# Fitting a minibinder to a HicB family antitoxin

This site poses a mixed chemical problem: leucines and phenylalanines lie close to charged side chains and exposed backbone, so a binder must cover nonpolar surface while finding partners for polar groups. The target is a type II toxin-antitoxin system HicB family antitoxin from Paenibacillus, possibly a single domain of it. All structures and binding outcomes here are computed, and none is measured.

Target sequence: MKLTVLVEQNYGQHDFTGYVPELRLSATGDTEEEMMSNLKDLVELQVTSTVPSMYRCDVQTITFDKEVNHQTDLTLLGKQTCGLLVKEIELLMRQFNESIKNLNVVDTGNFVSVYFVLAEQGFVYQYDKRKGTYDESFMSLTEMQHFKNLGLLD

Starting binder: MKKLEDMTAEEVIEEAKKFGFNYAHEVMKEDLGYSDEDIEELLKGLASGDIKPAMKFFRKLKSNGKFTLEEIEEIFEELKETIEKLKKKFGN

Backbone model:
């Protein structure tokens, strides 16, 4: 039996919430693994104790025009890079005690390119989807503008 | 027809030249000392979204001292047009 799990994380915090729509069950945990374990325990109890009521799950999306903030961009980046680049960016912001600026994320199929400004310096990362690793480059703001003018960056 | 990622360096360069990749190719070979493999990496990289070879190419052009920013922009426009045509023909 396969069930749908919707996972939500308070970004920058150590809590996860999982929700199973078909059974209307939810659980939390300090890690994703802990949350999933707690959720699986609840599912097992319900399925084995009685014949459960099951609800239809149909996942859809809506689109709206809104200016996206950096926290939303980092959440999306975490999904695209399995969390690797988000952790690096968070470490950098902590090390410099400064928020990143001008975050841009471009998915070109084989690579996810990420660039931003931090501490008056340009950062460019390329996550290679096939290798599961990333490379980093540093540049001046002037050089970053040249790359934008050349079409290498957005 | 082969996909771009499966082409040899010689094949990629020959197809690129048909699309007008002549001046940039000359610059890479004569001014920067690029091998066919270096050129292949640049062309395939840009086509697949890997910008690192192109960033390296820009830095080499800049440090060479022979080219103005305007001339470098012209070289990159030739590259962009070439990559668009390679992607269109070979389905990258």
């Amino acid at each position: 039996m396969k069930l749908t799990v919707l996972v939500e994380q308070n970004y920058g915090q150590h809590d996860f919430t999982g929700y199973v729509p078909e059974l209307r069950l939810s659980a939390t945990g300090d890690t994703e693994e802990e949350m999933m374990s707690n959720l699986k325990d609840l599912v097992e109890l319900q399925v084995t104790s009685t014949v459960p009521s099951m609800y239809r799950c149909d996942v859809q999306t809506i689109t709206f025009d809104k200016e996206v903030n950096h926290q939303t961009d980092l959440t999306l980046l975490g999904k695209q890079t399995c969390g690797l680049l988000v952790k690096e960016i968070e470490l950098l912001m902590r090390q410099f005690n400064e928020s990143i600026k001008n975050l841009n994320v471009v998915d070109t199929g084989n690579f996810v390119s990420v660039y931003f400004v931090l501490a008056e310096q340009g950062f460019v990362y390329q996550y290679d989807k096939r290798k599961g690793t990333y490379d980093e480059s540093f540049m001046s703001l002037t050089e970053m503008q040249h790359f934008k003018n050349l079409g290498l960056l957005d | 027809m082969k996909k771009l990622e499966d082409m040899t360096a010689e094949e990629v360069i020959e197809e690129a030249k048909k699309f007008g990749f002549n001046y940039a190719h000359e610059v890479m070979k004569e001014d920067l000392g690029y091998s066919d493999e270096d050129i292949e990496e640049l062309l395939k990289g840009l086509a697949s979204g890997d910008i690192k070879p192109a960033m390296k190419f820009f830095r080499k052009l800049k440090s060479n001292g022979k080219f103005t920013l305007e001339e470098i922009e012209e070289i990159f426009e030739e590259l962009k047009e070439t990559i668009e045509k390679l992607k269109k023909k070979f389905g990258n």

Each mutant is built on the parent sequence, meaning the best design so far, and compared with it. Swaps are always in the 92-residue binder, and residues numbered above 100 belong to the target.

## Helix 4 and its neighbours

What does A54Y do in helix 4?

Result: The swap is predicted to be tolerated, and the parent sequence stays. Alanine touches L152, while tyrosine also reaches F147. Nearby hydrogen bonds rearrange and K52 stops packing against D135, so gains and losses may cancel.

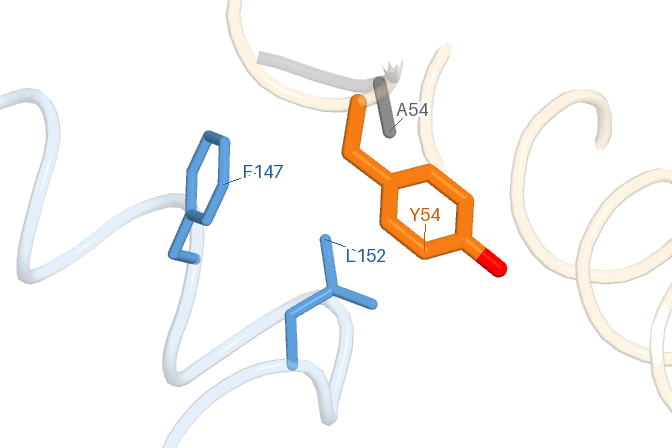
A54Y beside F147 and L152, with the old side chain gray, the new one orange and target residues blue. Only one of the repeated predictions is pictured each time, with dashes for its possible hydrogen bonds; the description keeps to bonds found in a majority of the models.

How do G49Y, M55F and F76I fare together?

Result: Predicted affinity is far lower, and the mutant has no reliable placement on the target. In the parent sequence, the G49 backbone hydrogen-bonds to Q126, M55 lies against M139 and F147, and F76 covers L150 and L152. No single swap can be blamed.

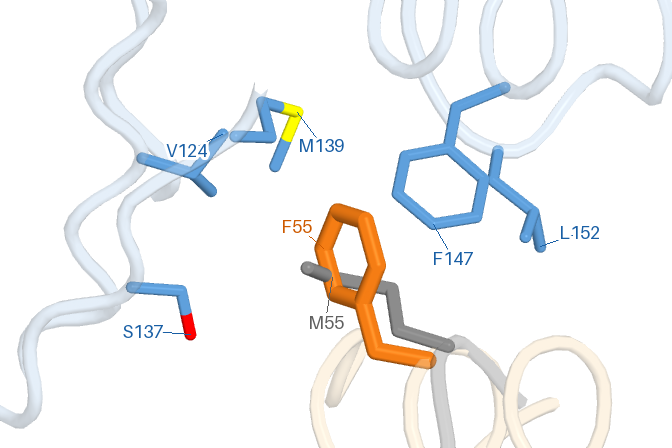
M55F, overlaid on the earlier pose, near V124, S137, M139, F147 and L152.

What follows from R59I, also in helix 4?

Result: This swap is predicted to be severely damaging, leaving the binding mode uncertain. Arginine forms a salt bridge with E143 and a hydrogen bond to the F138 backbone. Isoleucine's hydrocarbon side chain can do neither, which probably explains the loss.

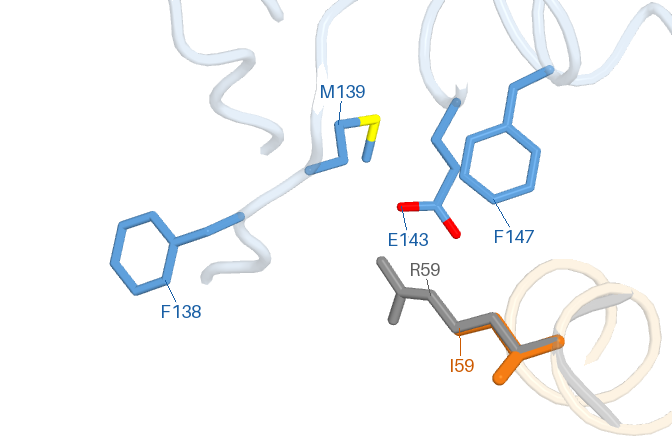
R59I, overlaid on the earlier pose, near F138, M139, E143 and F147.

## From helix 3 to helix 5

How does helix 3 respond to S48D?

Result: Predicted affinity is much higher, and this mutant becomes the parent sequence. Serine only grazes T108, N110 and F111. Aspartate rests against N110, hydrogen-bonds to it and forms a salt bridge with R130, while the G49 backbone gains a bond to T108. Pairing a negative charge with the target's arginine is the likely benefit.

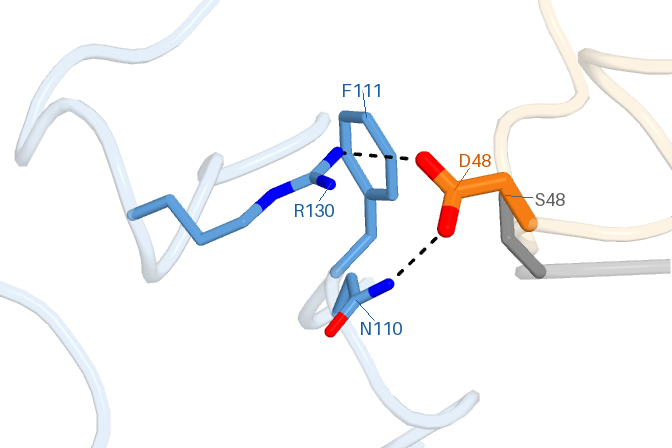
S48D with N110, F111 and R130.

What happens with D48S, F58H and R59K combined?

Result: The trio is predicted to be highly damaging, and no dependable pose emerges. It removes the charge facing R130, puts a more polar ring where F58 meets H146, F147 and L150, and replaces arginine's branched hydrogen-bonding group with an amine. Each could contribute.

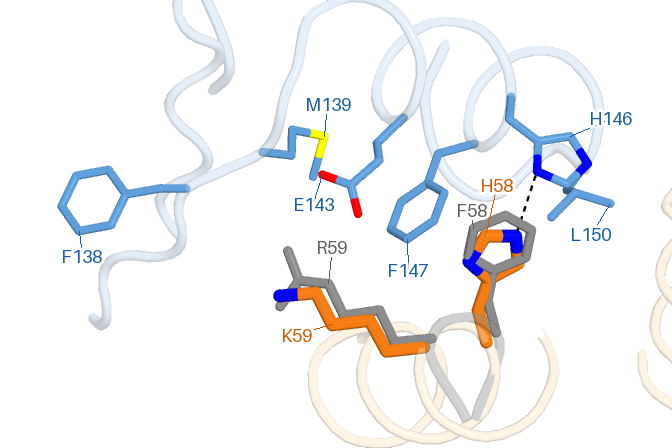
F58H and R59K near F138, M139, E143, H146, F147 and L150.

What is the effect of F76P in helix 5?

Result: Predicted affinity is much lower. Phenylalanine spans L150 and L152, but proline reaches only L150, and binder L69 loses touch with H146. Proline lacks a backbone NH, so it may disturb the helix as well as covering less surface.

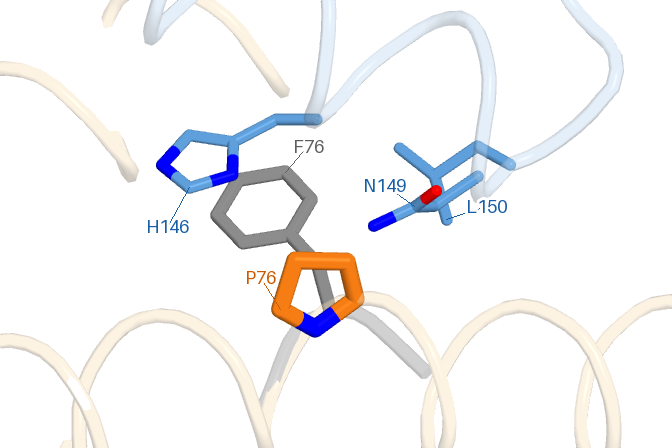
F76P near H146, N149 and L150, with the old binder overlaid on the new pose.

And D50Y, in the loop before helix 4?

Result: The swap is predicted to be advantageous and joins S48D in the parent sequence. Aspartate packs only against F111, whereas tyrosine also lies along Q126 and D135 and hydrogen-bonds to D135. K52 trades its D135 salt bridge for a bond to the E136 backbone, and G49 loses its T108 bond. The broad ring with a polar tip seems to outweigh those losses.

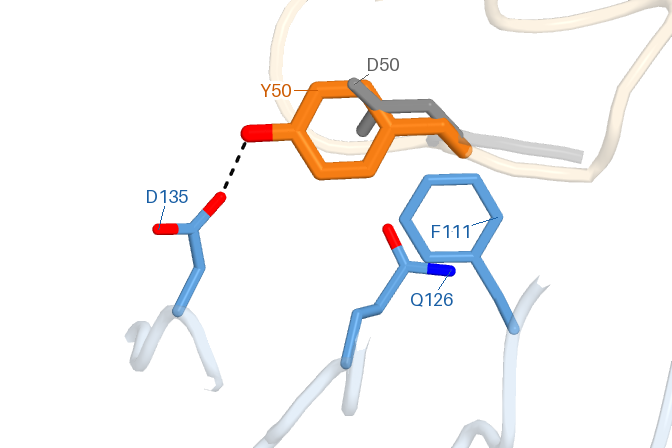
D50Y with F111, Q126 and D135.

## The target's leucine pair and E143

What does F76L bring to helix 5?

Result: Predicted affinity is far lower. Leucine keeps L150 but misses L152, as do binder I51 and A54, and K52 loses its E136 bond. New contacts from D48 and M55 do not appear to compensate.

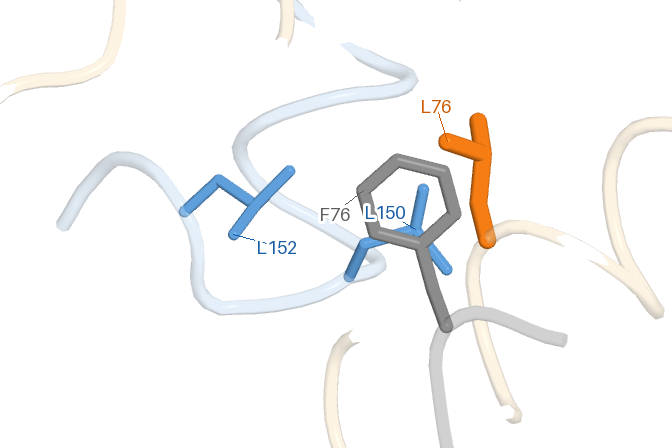
F76L with L150 and L152.

How does F76V compare with the parent sequence?

Result: It is predicted to be strongly damaging. Valine still touches both leucines and K80 gains a bond to the L150 backbone, although I51 leaves L152 and K52 loses its E136 bond. The contacts alone explain this poorly, but a small branched side chain may fill the space less well than a ring.

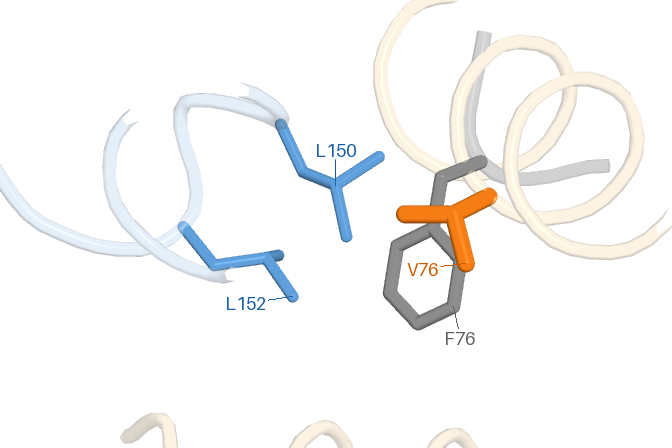
F76V with L150 and L152.

What about R59Q in helix 4?

Result: Predicted affinity is lower. Glutamine hydrogen-bonds to E143 but gives up the salt bridge, the packing and the bond to the F138 backbone. The loss is milder than with isoleucine, suggesting that polarity supplies part of what arginine's charge and reach provide.

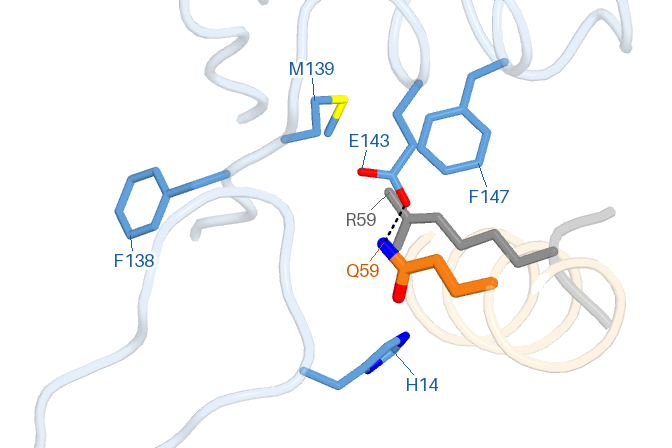
R59Q with the target's H14, F138, M139, E143 and F147.

## Around the loop between helices 3 and 4

How do L46H, I51V and K52H act together?

Result: They are predicted to be very damaging, and the complex cannot be modelled with confidence. In the parent sequence, L46 brushes L152, I51 packs against L152 and bonds to Q126 through its backbone, and K52 engages D135 and E136. The effects of the swaps cannot be separated.

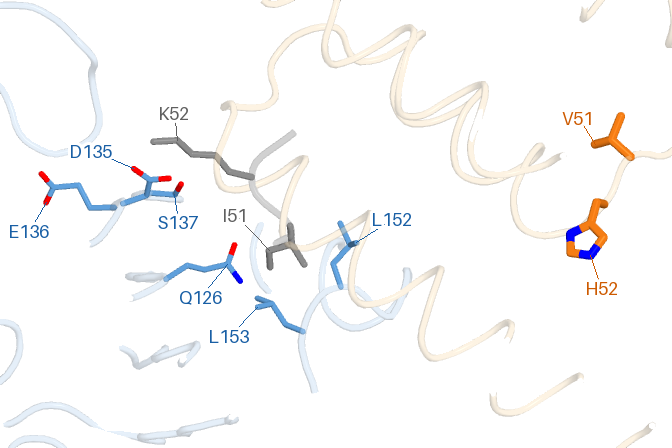
I51V and K52H, overlaid on the earlier pose, near Q126, D135, E136, S137, L152 and L153.

What does L46F do alone in helix 3?

Result: Predicted affinity is much lower, with no trustworthy pose. Leucine's faint contact with L152 does not explain so large an effect. A rigid ring here might upset the binder's own packing.

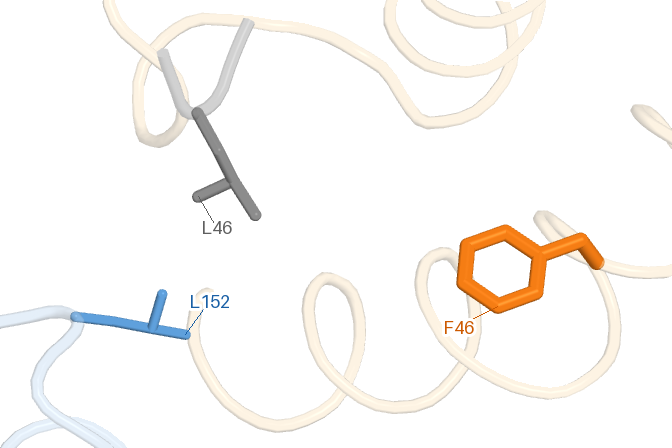
L46F, overlaid on the earlier pose, near L152.

What comes of Y50F in the loop?

Result: Removing the hydroxyl is predicted to be severely damaging, and the placement becomes uncertain. Phenylalanine keeps the ring that lay against F111, Q126 and D135, but its side chain cannot hydrogen-bond to D135. Since the earlier aspartate gives a pose without that bond, the trouble may be a wholly nonpolar group in polar surroundings.

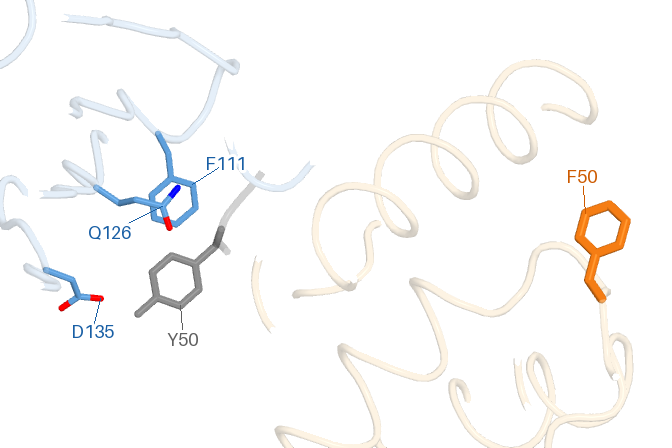
Y50F, overlaid on the earlier pose, near F111, Q126 and D135.

How does the same loop take G49K?

Result: Predicted affinity is far lower, and no convincing complex forms in the model. Glycine bonds to Q126 through its backbone. It may allow a turn or close approach that a side chain obstructs, which would also fit the mutant containing G49Y.

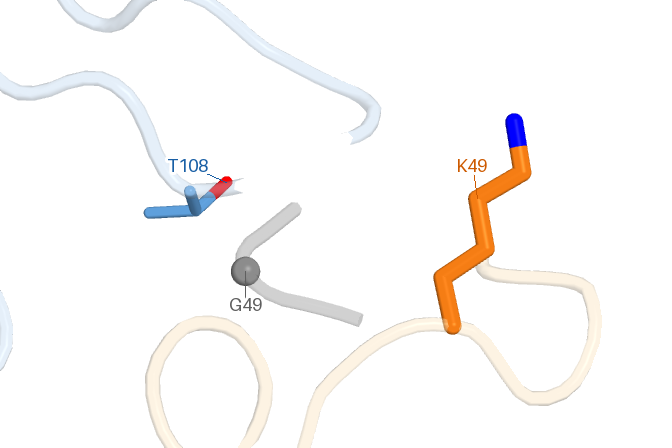
G49K, overlaid on the earlier pose, near T108.

## The target's nonpolar patch and strand face

What does F76Y do in helix 5?

Result: It is predicted to be tolerated, with no clear change, so the parent sequence keeps F76. Tyrosine covers L150 and L152 as phenylalanine does. Set beside proline, leucine and valine, this suggests that the aromatic ring is what matters.

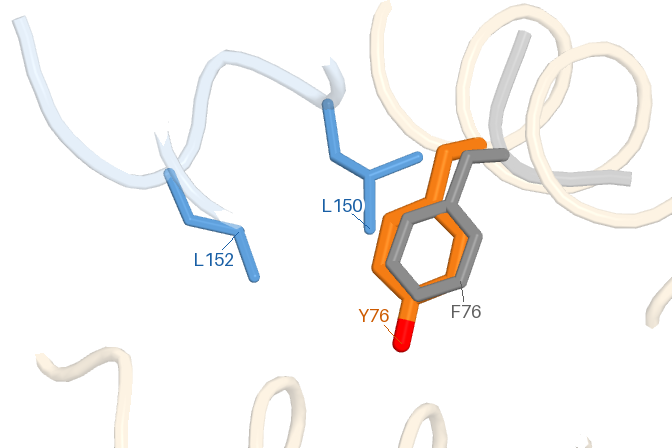
F76Y with L150 and L152.

How do D38E, K52F and E73Q fare as a set?

Result: Predicted affinity is higher, and all three enter the parent sequence. In helix 4, lysine contacts D135 and the E136 backbone, while phenylalanine spreads across V124, Y125, Q126, D135, E136 and S137. I51 gains packing against Q126 as Y50 loses it, and R59 adds a bond to S137. Position 38 has no lasting target contact either way, and position 73 stays against L150. A flat ring on the strand face is a plausible cause, but K52F is never tested alone.

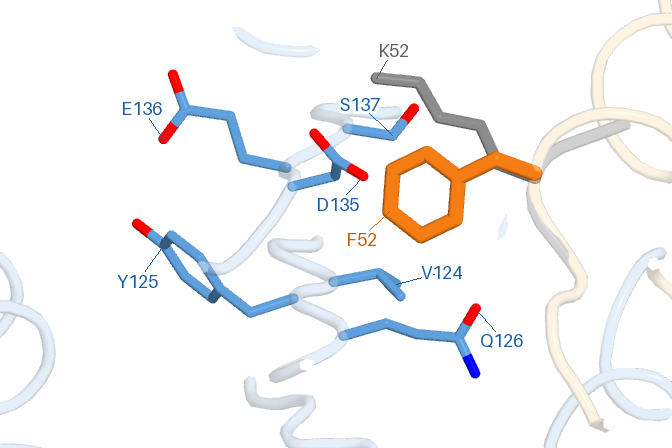
K52F with V124, Y125, Q126, D135, E136 and S137.

What is the effect of I51P, M55I and F67L together?

Result: The combination is predicted to be highly damaging. P51 still touches Q126 and L152, I55 still meets F147, and loop position 67 makes no consistent contact. However, the backbone bonds from positions 49 and 51 to Q126 disappear, as does the packing of F52 against Y125 and L69 against H146, although Y50 regains Q126. Proline's missing NH is a likely factor, but it is not isolated.

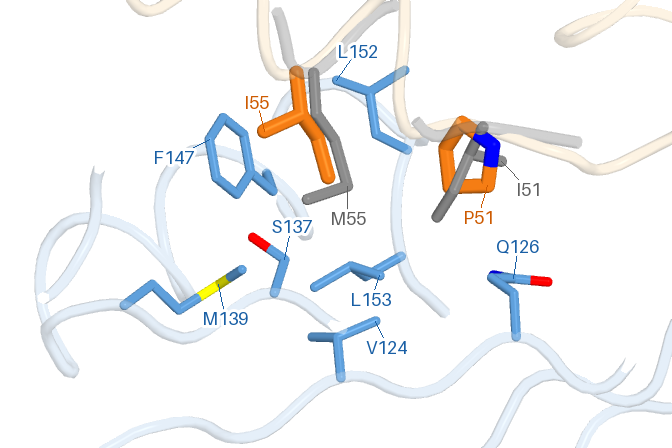
I51P and M55I near V124, Q126, S137, M139, F147, L152 and L153.

## What this target wants

The best design carries D38E, S48D, D50Y, K52F and E73Q. Its interface is modelled with confidence, and its predicted affinity is much higher than that of the starting binder.

Final sequence: MKKLEDMTAEEVIEEAKKFGFNYAHEVMKEDLGYSDEEIEELLKGLADGYIFPAMKFFRKLKSNGKFTLEEIQEIFEELKETIEKLKKKFGN

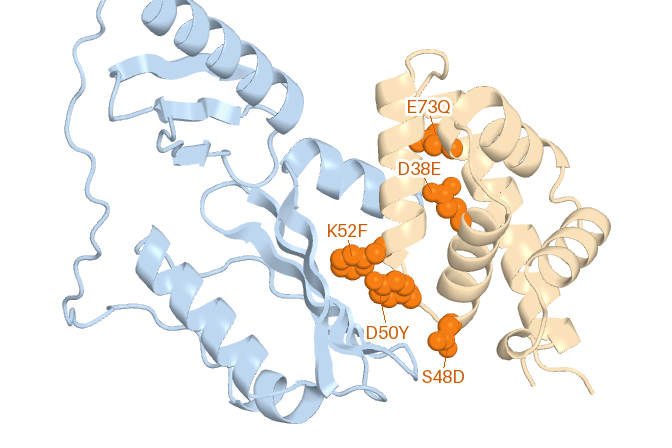
The final complex, with the target pale blue, the binder pale orange and side chains that differ from the start as orange spheres.

On the polar side, the predictions favor aspartate at binder position 48 for N110 and R130, tyrosine at 50 for F111 and D135, and arginine at 59 for E143 and the F138 backbone. They also favor keeping G49 and I51, whose backbones bond to Q126.

For packing, they favor an aromatic ring at 76 over L150 and L152, alongside nonpolar A54, M55 and F58 on the patch from H146 to L152. Phenylalanine at 52 appears to suit the strands, though its support comes from a combined mutant.

The predictions argue against nonaromatic side chains at 76, uncharged ones at 59, loss of the hydroxyl at 50, and added bulk at 46 or 49. Proline at 51 is also suspect.